The target is a bacterial winged helix-turn-helix domain-containing protein.

Target sequence: MYLDYNNRIAFHKNRKINLTVKEFDILFFLASYPGQVFTHRQIYETVWGKEYFCDEGNVTAHIGHIRKKIELDPRNPVFIQTVRGIGYKFAKK

Starting nanobody, numbered sequentially along the chain: EVQLVESGGGLVQAGGSLRLSCVASGITLNTVDQAWYRQPPGNERDWVATIFRGVATYADSVKGRFTVSRDNAKNTLYLQMNSLEPEDTATYYCWDQIDKIWGQGTLVTVSS

Every structure and binding outcome here is computed, not measured.

What verdict describes the predicted effect of Asp33Thr, Thr50Ile and Phe52His on binding? In the binder's CDR1, Asp33 hydrogen-bonds to target Ser32 and Tyr33. In CDR2, Thr50 touches target Tyr33, and Phe52 meets Phe28, Phe29 and Thr46.

Improvement, and this candidate becomes the template for further edits. Thr33 keeps the bond to target Tyr33, His52 keeps its predecessor's partners, and Ile50 reaches Phe29, Tyr33 and Phe38. A larger nonpolar side chain plausibly suits these rings, though no edit can be credited alone.

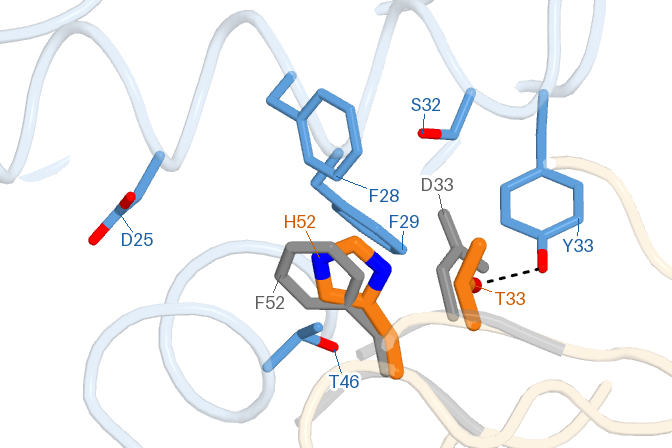
Phe52His and Asp33Thr near target Phe28, Phe29, Ser32 and Tyr33, with old side chains gray, new ones orange and target residues blue. Each close-up shows one of several predicted models, with close polar atoms joined by dashes; the text goes by what most predictions agree on, which may be fewer bonds.

How does a candidate with Thr57Ile and Gln97Ala stack up against the template? Thr57 in CDR2 touches target Gln42 and hydrogen-bonds to Thr46, while Gln97 in CDR3 bonds to the backbone of Ser32.

Ahead of it in predicted binding, so both edits join the template. Ile57 turns to target Phe29 and Phe38, Ala97 nestles against Ser32 and Tyr33, and binder Ile98 regains a contact with Phe28. Covering aromatic surface seems worth more here than the surrendered hydrogen bonds.

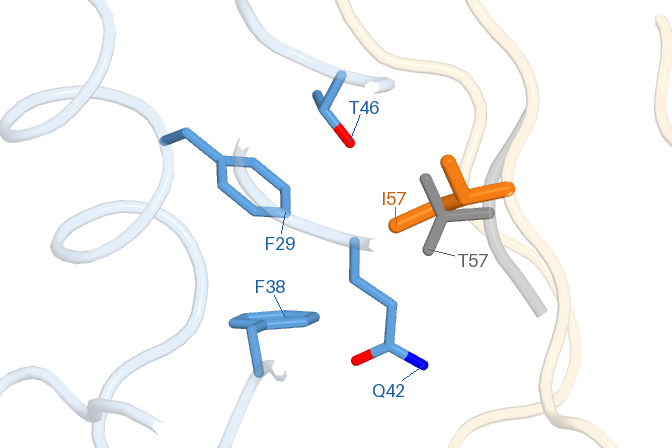
Thr57Ile with target Phe29, Phe38, Gln42 and Thr46.

True or false: Val55Tyr and Ile98Lys would cost the binder some binding? Val55 in CDR2 rests on target Thr46, and Ile98 in CDR3 on Phe28.

True, the model predicts a loss. Tyr55 reaches target Glu45, Gly49 and Lys50, but Lys98 finds no lasting partner, and binder Ile57 leaves Phe29. The new peripheral contacts probably cannot repay those lost on the phenylalanines.

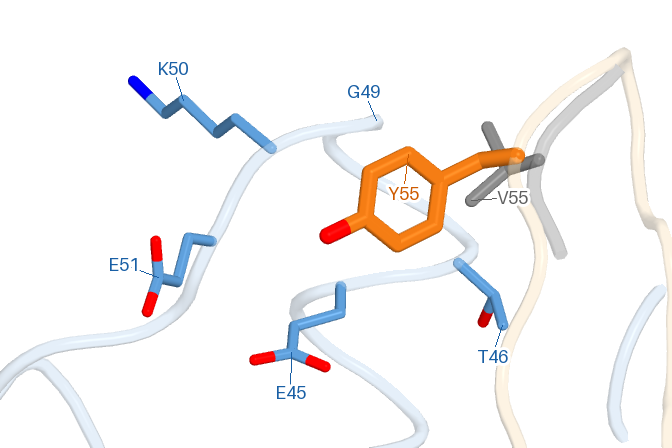
Val55Tyr with target Glu45, Thr46, Gly49 and Lys50.

Could Thr33Arg, Ile57Val and Tyr58Pro give the binder a tighter hold? Thr33 bonds to target Tyr33, Ile57 covers Phe29 and Phe38, and Tyr58 only grazes Gln42.

No, the predicted hold is far looser, and the model cannot place the binder reliably. Without contacts to inspect, the cause is uncertain: arginine may crowd target Tyr33, valine has less reach, and proline could distort the backbone.

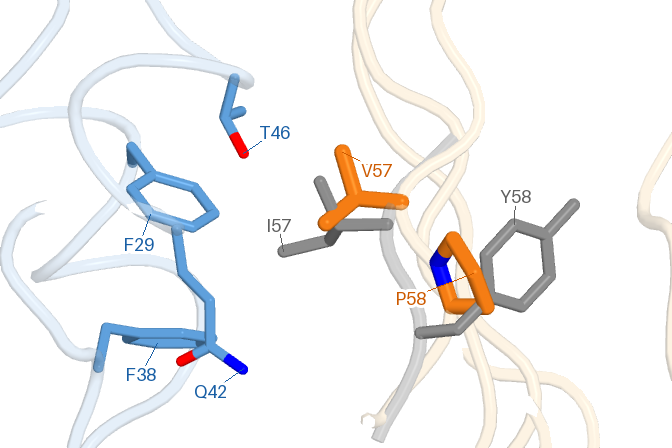
Ile57Val and Tyr58Pro with target Phe29, Phe38 and Gln42.

What do His52Lys and Val55Lys do to predicted binding? His52 lies against target Phe28, Phe29 and Thr46, and Val55 shares that threonine.

Decline, and a large one, with no trustworthy arrangement of the complex. Burying a charge against the target's phenylalanines would be costly, although either lysine could be responsible.

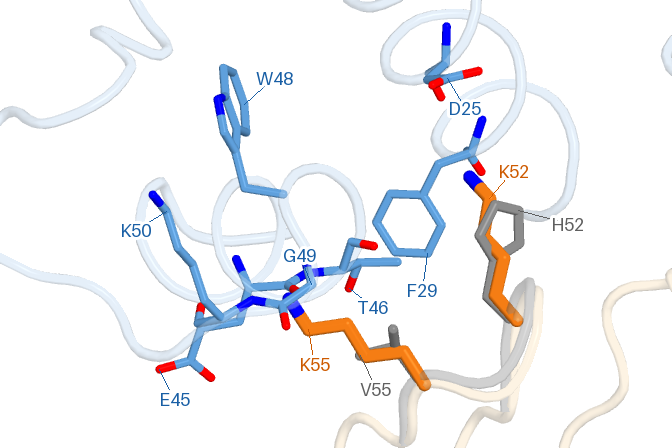
His52Lys and Val55Lys, laid onto the template's pose, near target Asp25, Phe29, Glu45 and Thr46.

Where do Ile50Leu, His52Tyr and Arg53Lys leave the binder relative to the template? Ile50 and His52 flank target Phe29. Arg53, also in CDR2, forms a salt bridge with Asp25 and hydrogen-bonds to Tyr5, close to the like charge of Arg8.

Roughly level in the prediction, so the template stays. Leu50 and Tyr52 keep the old partners, and Tyr52 adds a bond to the backbone of target Asp25. Lys53 keeps the salt bridge and touches Tyr5 without bonding to it. Each edit preserves its position's general chemistry, which likely explains the tolerance.

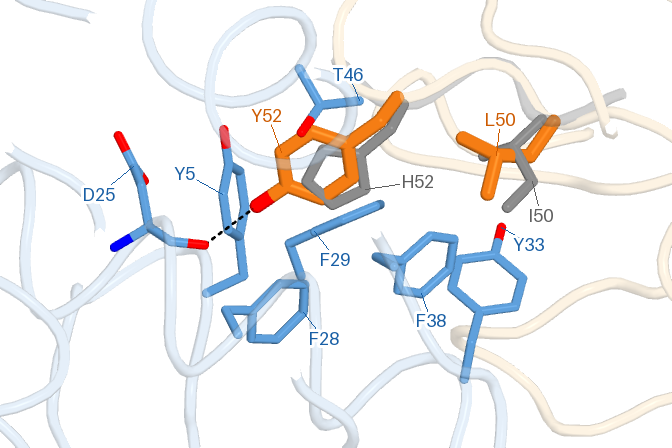
His52Tyr and Ile50Leu among target Asp25, Phe28, Phe29, Tyr33 and Phe38.

Is it true that Ala35Asp, Arg53Tyr and Ile57Arg would weaken binding? Ala35 in CDR1 touches target Tyr33, Arg53 pairs with Asp25, and Ile57 sits on Phe29 and Phe38.

True, predicted binding falls. Asp35 bonds to target Tyr33, but binder Thr33 and Gln34 lose their bonds to it. Tyr53 spreads over target Arg8, Phe24, Asp25 and Phe28 and bonds to Tyr5's backbone, while Arg57 moves to Gln42, Glu45 and Thr46. Losing the salt bridge and the nonpolar cover at position 57 probably outweighs these additions.

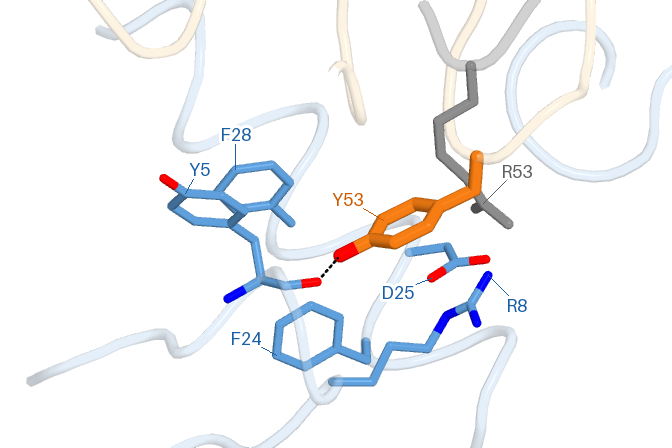
Arg53Tyr with target Tyr5, Arg8, Phe24, Asp25 and Phe28.

Might Thr33Val, Ala35Pro and Ile50Arg tighten the binder's grip? All three original residues meet target Tyr33, and Ile50 also contacts Phe29 and Phe38.

No, the expected grip is much weaker, and no dependable binding mode emerges. Any of them could be at fault: valine lacks threonine's hydroxyl, proline may disturb the backbone, and arginine brings charge into an aromatic cluster.

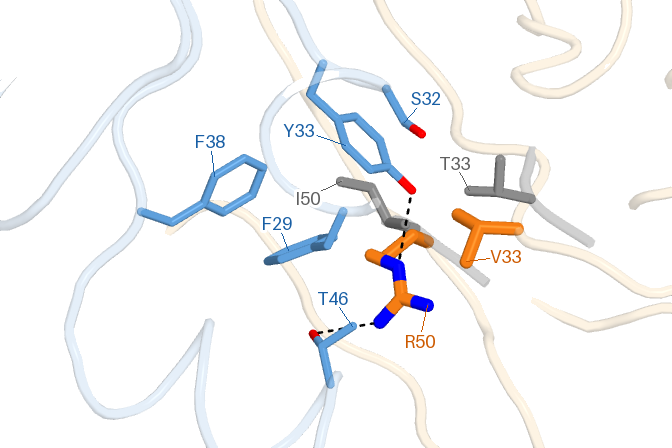
Ile50Arg and Thr33Val near target Phe29, Ser32, Tyr33 and Phe38.

Which word sums up Ile50Val, His52Leu and Arg53Tyr? Ile50 spans target Phe29, Tyr33 and Phe38, His52 meets Phe28, Phe29 and Thr46, and Arg53 engages Tyr5 and Asp25.

Decline, by a wide predicted margin. The binder shifts on the target. Leu52 keeps the same partners, but Val50 misses Phe38, Ile57 loses Phe29, and Tyr53 lies against Asp25 without a salt bridge. Thinner aromatic contact and the missing charge pair may act together.

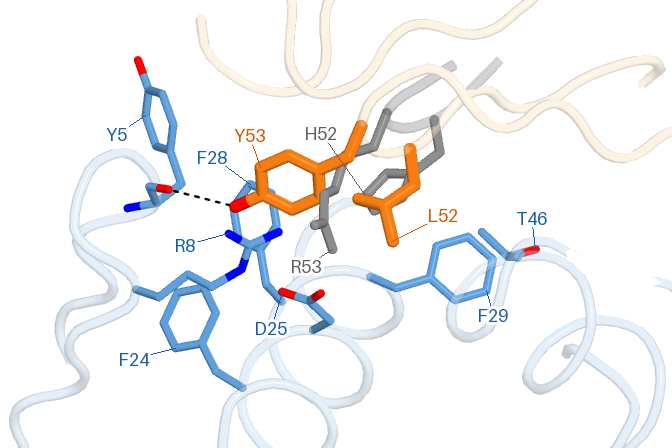
Arg53Tyr and His52Leu near target Tyr5, Asp25, Phe28 and Phe29.

How do Ile57His and Ala97Thr compare with the template? Ile57 contacts target Phe29 and Phe38, and Ala97 contacts Ser32 and Tyr33.

Far behind it in modelled binding. His57 touches target Gln42 and bonds to Thr46, while Thr97 bonds to Ser32's backbone and leaves Tyr33. This closely recreates the starting design's polar contacts, again suggesting that nonpolar contact with the rings matters more.

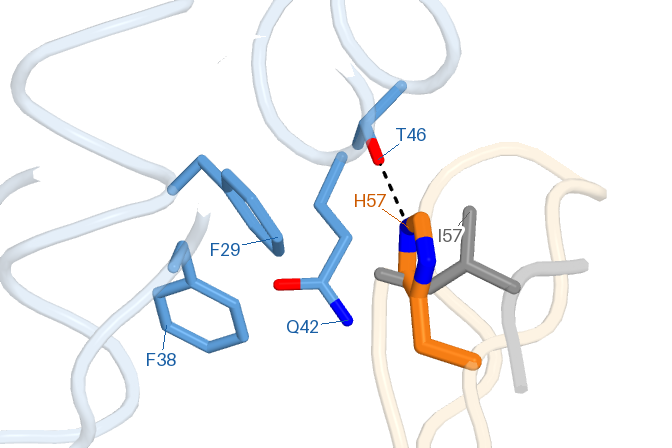
Ile57His with target Phe29, Phe38, Gln42 and Thr46.

True or false: the binder would give up binding with Arg53Glu, Val55Gln and Ala97Leu? Arg53 pairs with target Asp25, Val55 touches Thr46, and Ala97 fits beside Ser32 and Tyr33.

True, the predicted loss is large, and the binder's placement becomes uncertain. Glutamate would turn attraction to target Asp25 into repulsion, which nearby Arg8 might not offset. The other edits may also contribute.

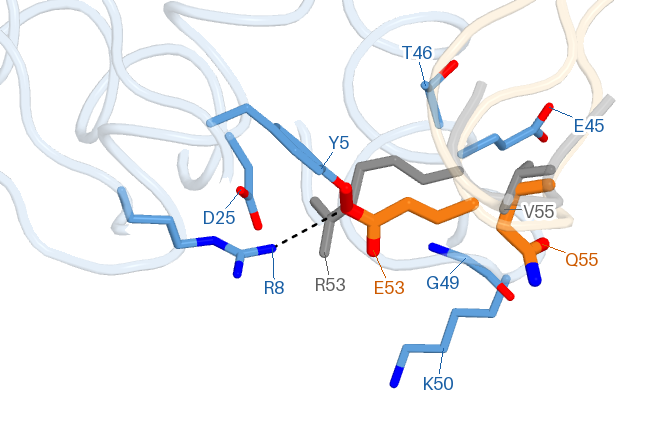
Arg53Glu and Val55Gln near target Arg8, Asp25, Glu45 and Thr46.

Could His52Tyr and Ala97Leu secure a firmer hold? His52 rests against target Phe28, Phe29 and Thr46, and Ala97 against Ser32 and Tyr33.

No, the computed hold is looser. Tyr52 keeps those contacts and again bonds to the backbone of target Asp25. Leu97 trades Tyr33 for Phe28, which binder Ile98 then loses. Since Tyr52 appeared in a level candidate, leucine's bulk is the likelier problem.

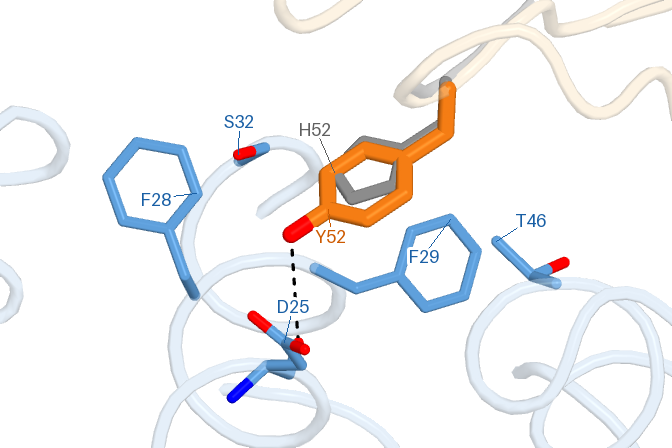
His52Tyr with target Asp25, Phe28, Phe29 and Thr46.

What is the forecast for Arg53Lys, Tyr58Arg and Ile98Val? Arg53 engages target Tyr5 and Asp25, Tyr58 brushes Gln42, and Ile98 leans on Phe28.

Decline in predicted binding. Lys53 keeps the salt bridge but this time loses target Tyr5, Arg58 remains marginal, and Val98 scarcely reaches Phe28. Lysine was tolerated earlier, so the shorter side chain at 98 may matter, though it is not tested alone.

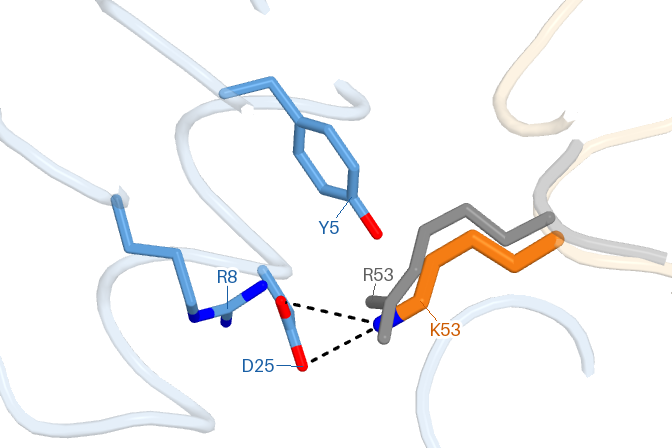
Arg53Lys with target Tyr5, Arg8 and Asp25.

How do Thr33Met, Gln34His and Arg53Trp fare against the template? Thr33 and the backbone of Gln34, both in CDR1, bond to target Tyr33, while Arg53 pairs with Asp25.

Well behind, with a large predicted drop. Met33 turns toward target Tyr5 and Phe28, which binder Val32 loses, and His34 hardly meets Tyr33. Trp53 covers a broad area from Tyr5 to Val47. Even this surface apparently cannot replace the salt bridge and the CDR1 hydrogen bonds.

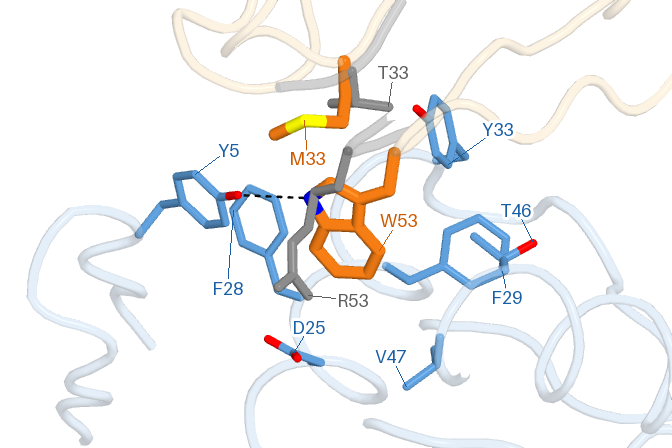
Arg53Trp and Thr33Met near target Tyr5, Asp25, Phe28, Phe29 and Tyr33.

Would it be true to say that Ala35Thr and Ile57Gly cost binding? Ala35 sits against target Tyr33, and Ile57 against Phe29 and Phe38.

True, predicted binding drops steeply, and the model settles on no credible complex. Glycine removes the side chain covering the target's phenylalanines, and threonine may crowd Tyr33, but their effects cannot be separated.

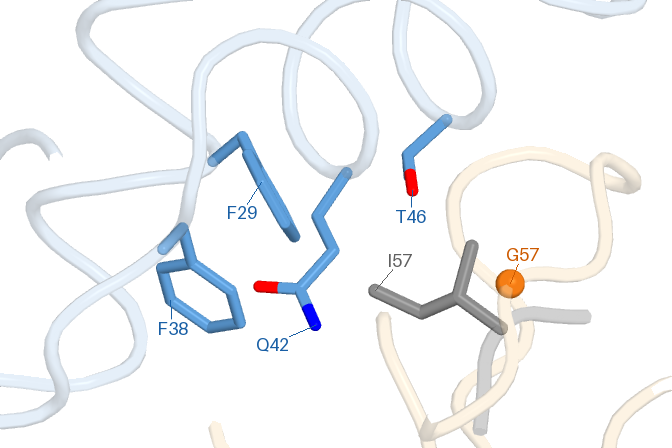
Ile57Gly with target Phe29, Phe38, Gln42 and Thr46.

Can Ile50Val and Ile98Lys make the binder hold on more tightly? Ile50 touches target Phe29, Tyr33 and Phe38, and Ile98 touches Phe28.

No, the modelled hold is far looser. Val50 loses target Phe29, and Lys98 again lacks a stable contact. Both candidates carrying Val50 miss one of the rings, suggesting that valine is too short, though Lys98 may share the blame.

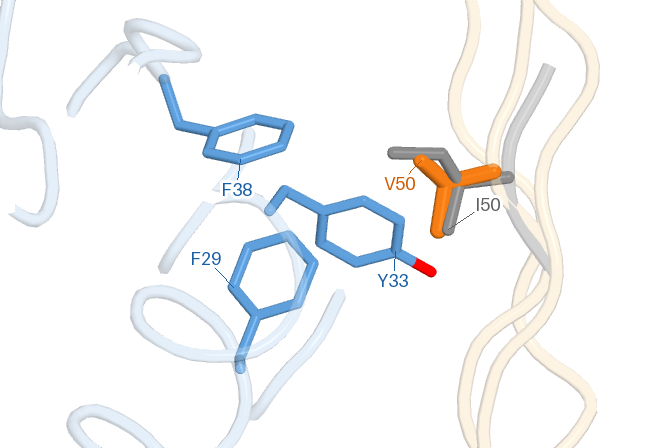
Ile50Val with target Phe29, Tyr33 and Phe38.

The best design is therefore the second candidate, carrying Asp33Thr, Thr50Ile, Phe52His, Thr57Ile and Gln97Ala. Its predicted binding is far better than the starting design's, with moderate confidence in the modelled interface.

Final sequence: EVQLVESGGGLVQAGGSLRLSCVASGITLNTVTQAWYRQPPGNERDWVAIIHRGVAIYADSVKGRFTVSRDNAKNTLYLQMNSLEPEDTATYYCWDAIDKIWGQGTLVTVSS

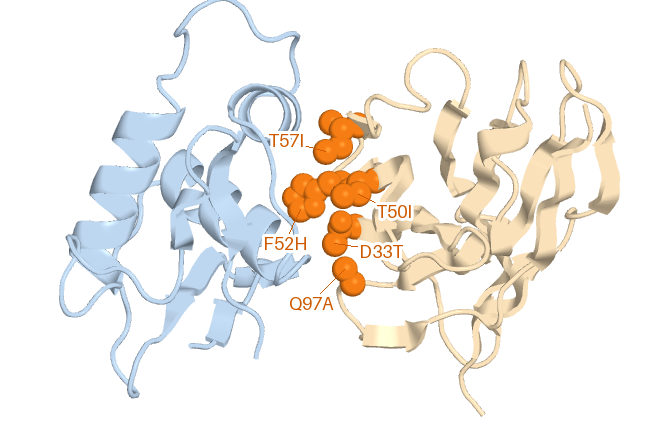
The final complex, with the target pale blue, the binder pale orange and the side chains that differ from the start as orange spheres.

The predictions favor a binder that covers the target's aromatic patch, formed by helical Phe28 and Phe29 and loop residues Tyr33 and Phe38. Isoleucine-sized nonpolar side chains suit binder positions 50, 57 and 98, with leucine also tolerated at 50. A ring such as histidine or tyrosine suits 52, and alanine suits 35 and 97. Val32, Val55, Trp95 and framework Trp47 complete the packing. The favored polar anchors are Thr33 and the Gln34 backbone, both bonding to target Tyr33, and a positive residue at 53 paired with target Asp25.

The predictions disfavor charges facing the aromatic patch, shorter side chains at 50, 57 or 98, extra bulk at 35 or 97, and giving up the salt bridge for more surface. Because every candidate combines edits, these preferences are inferences from recurring patterns.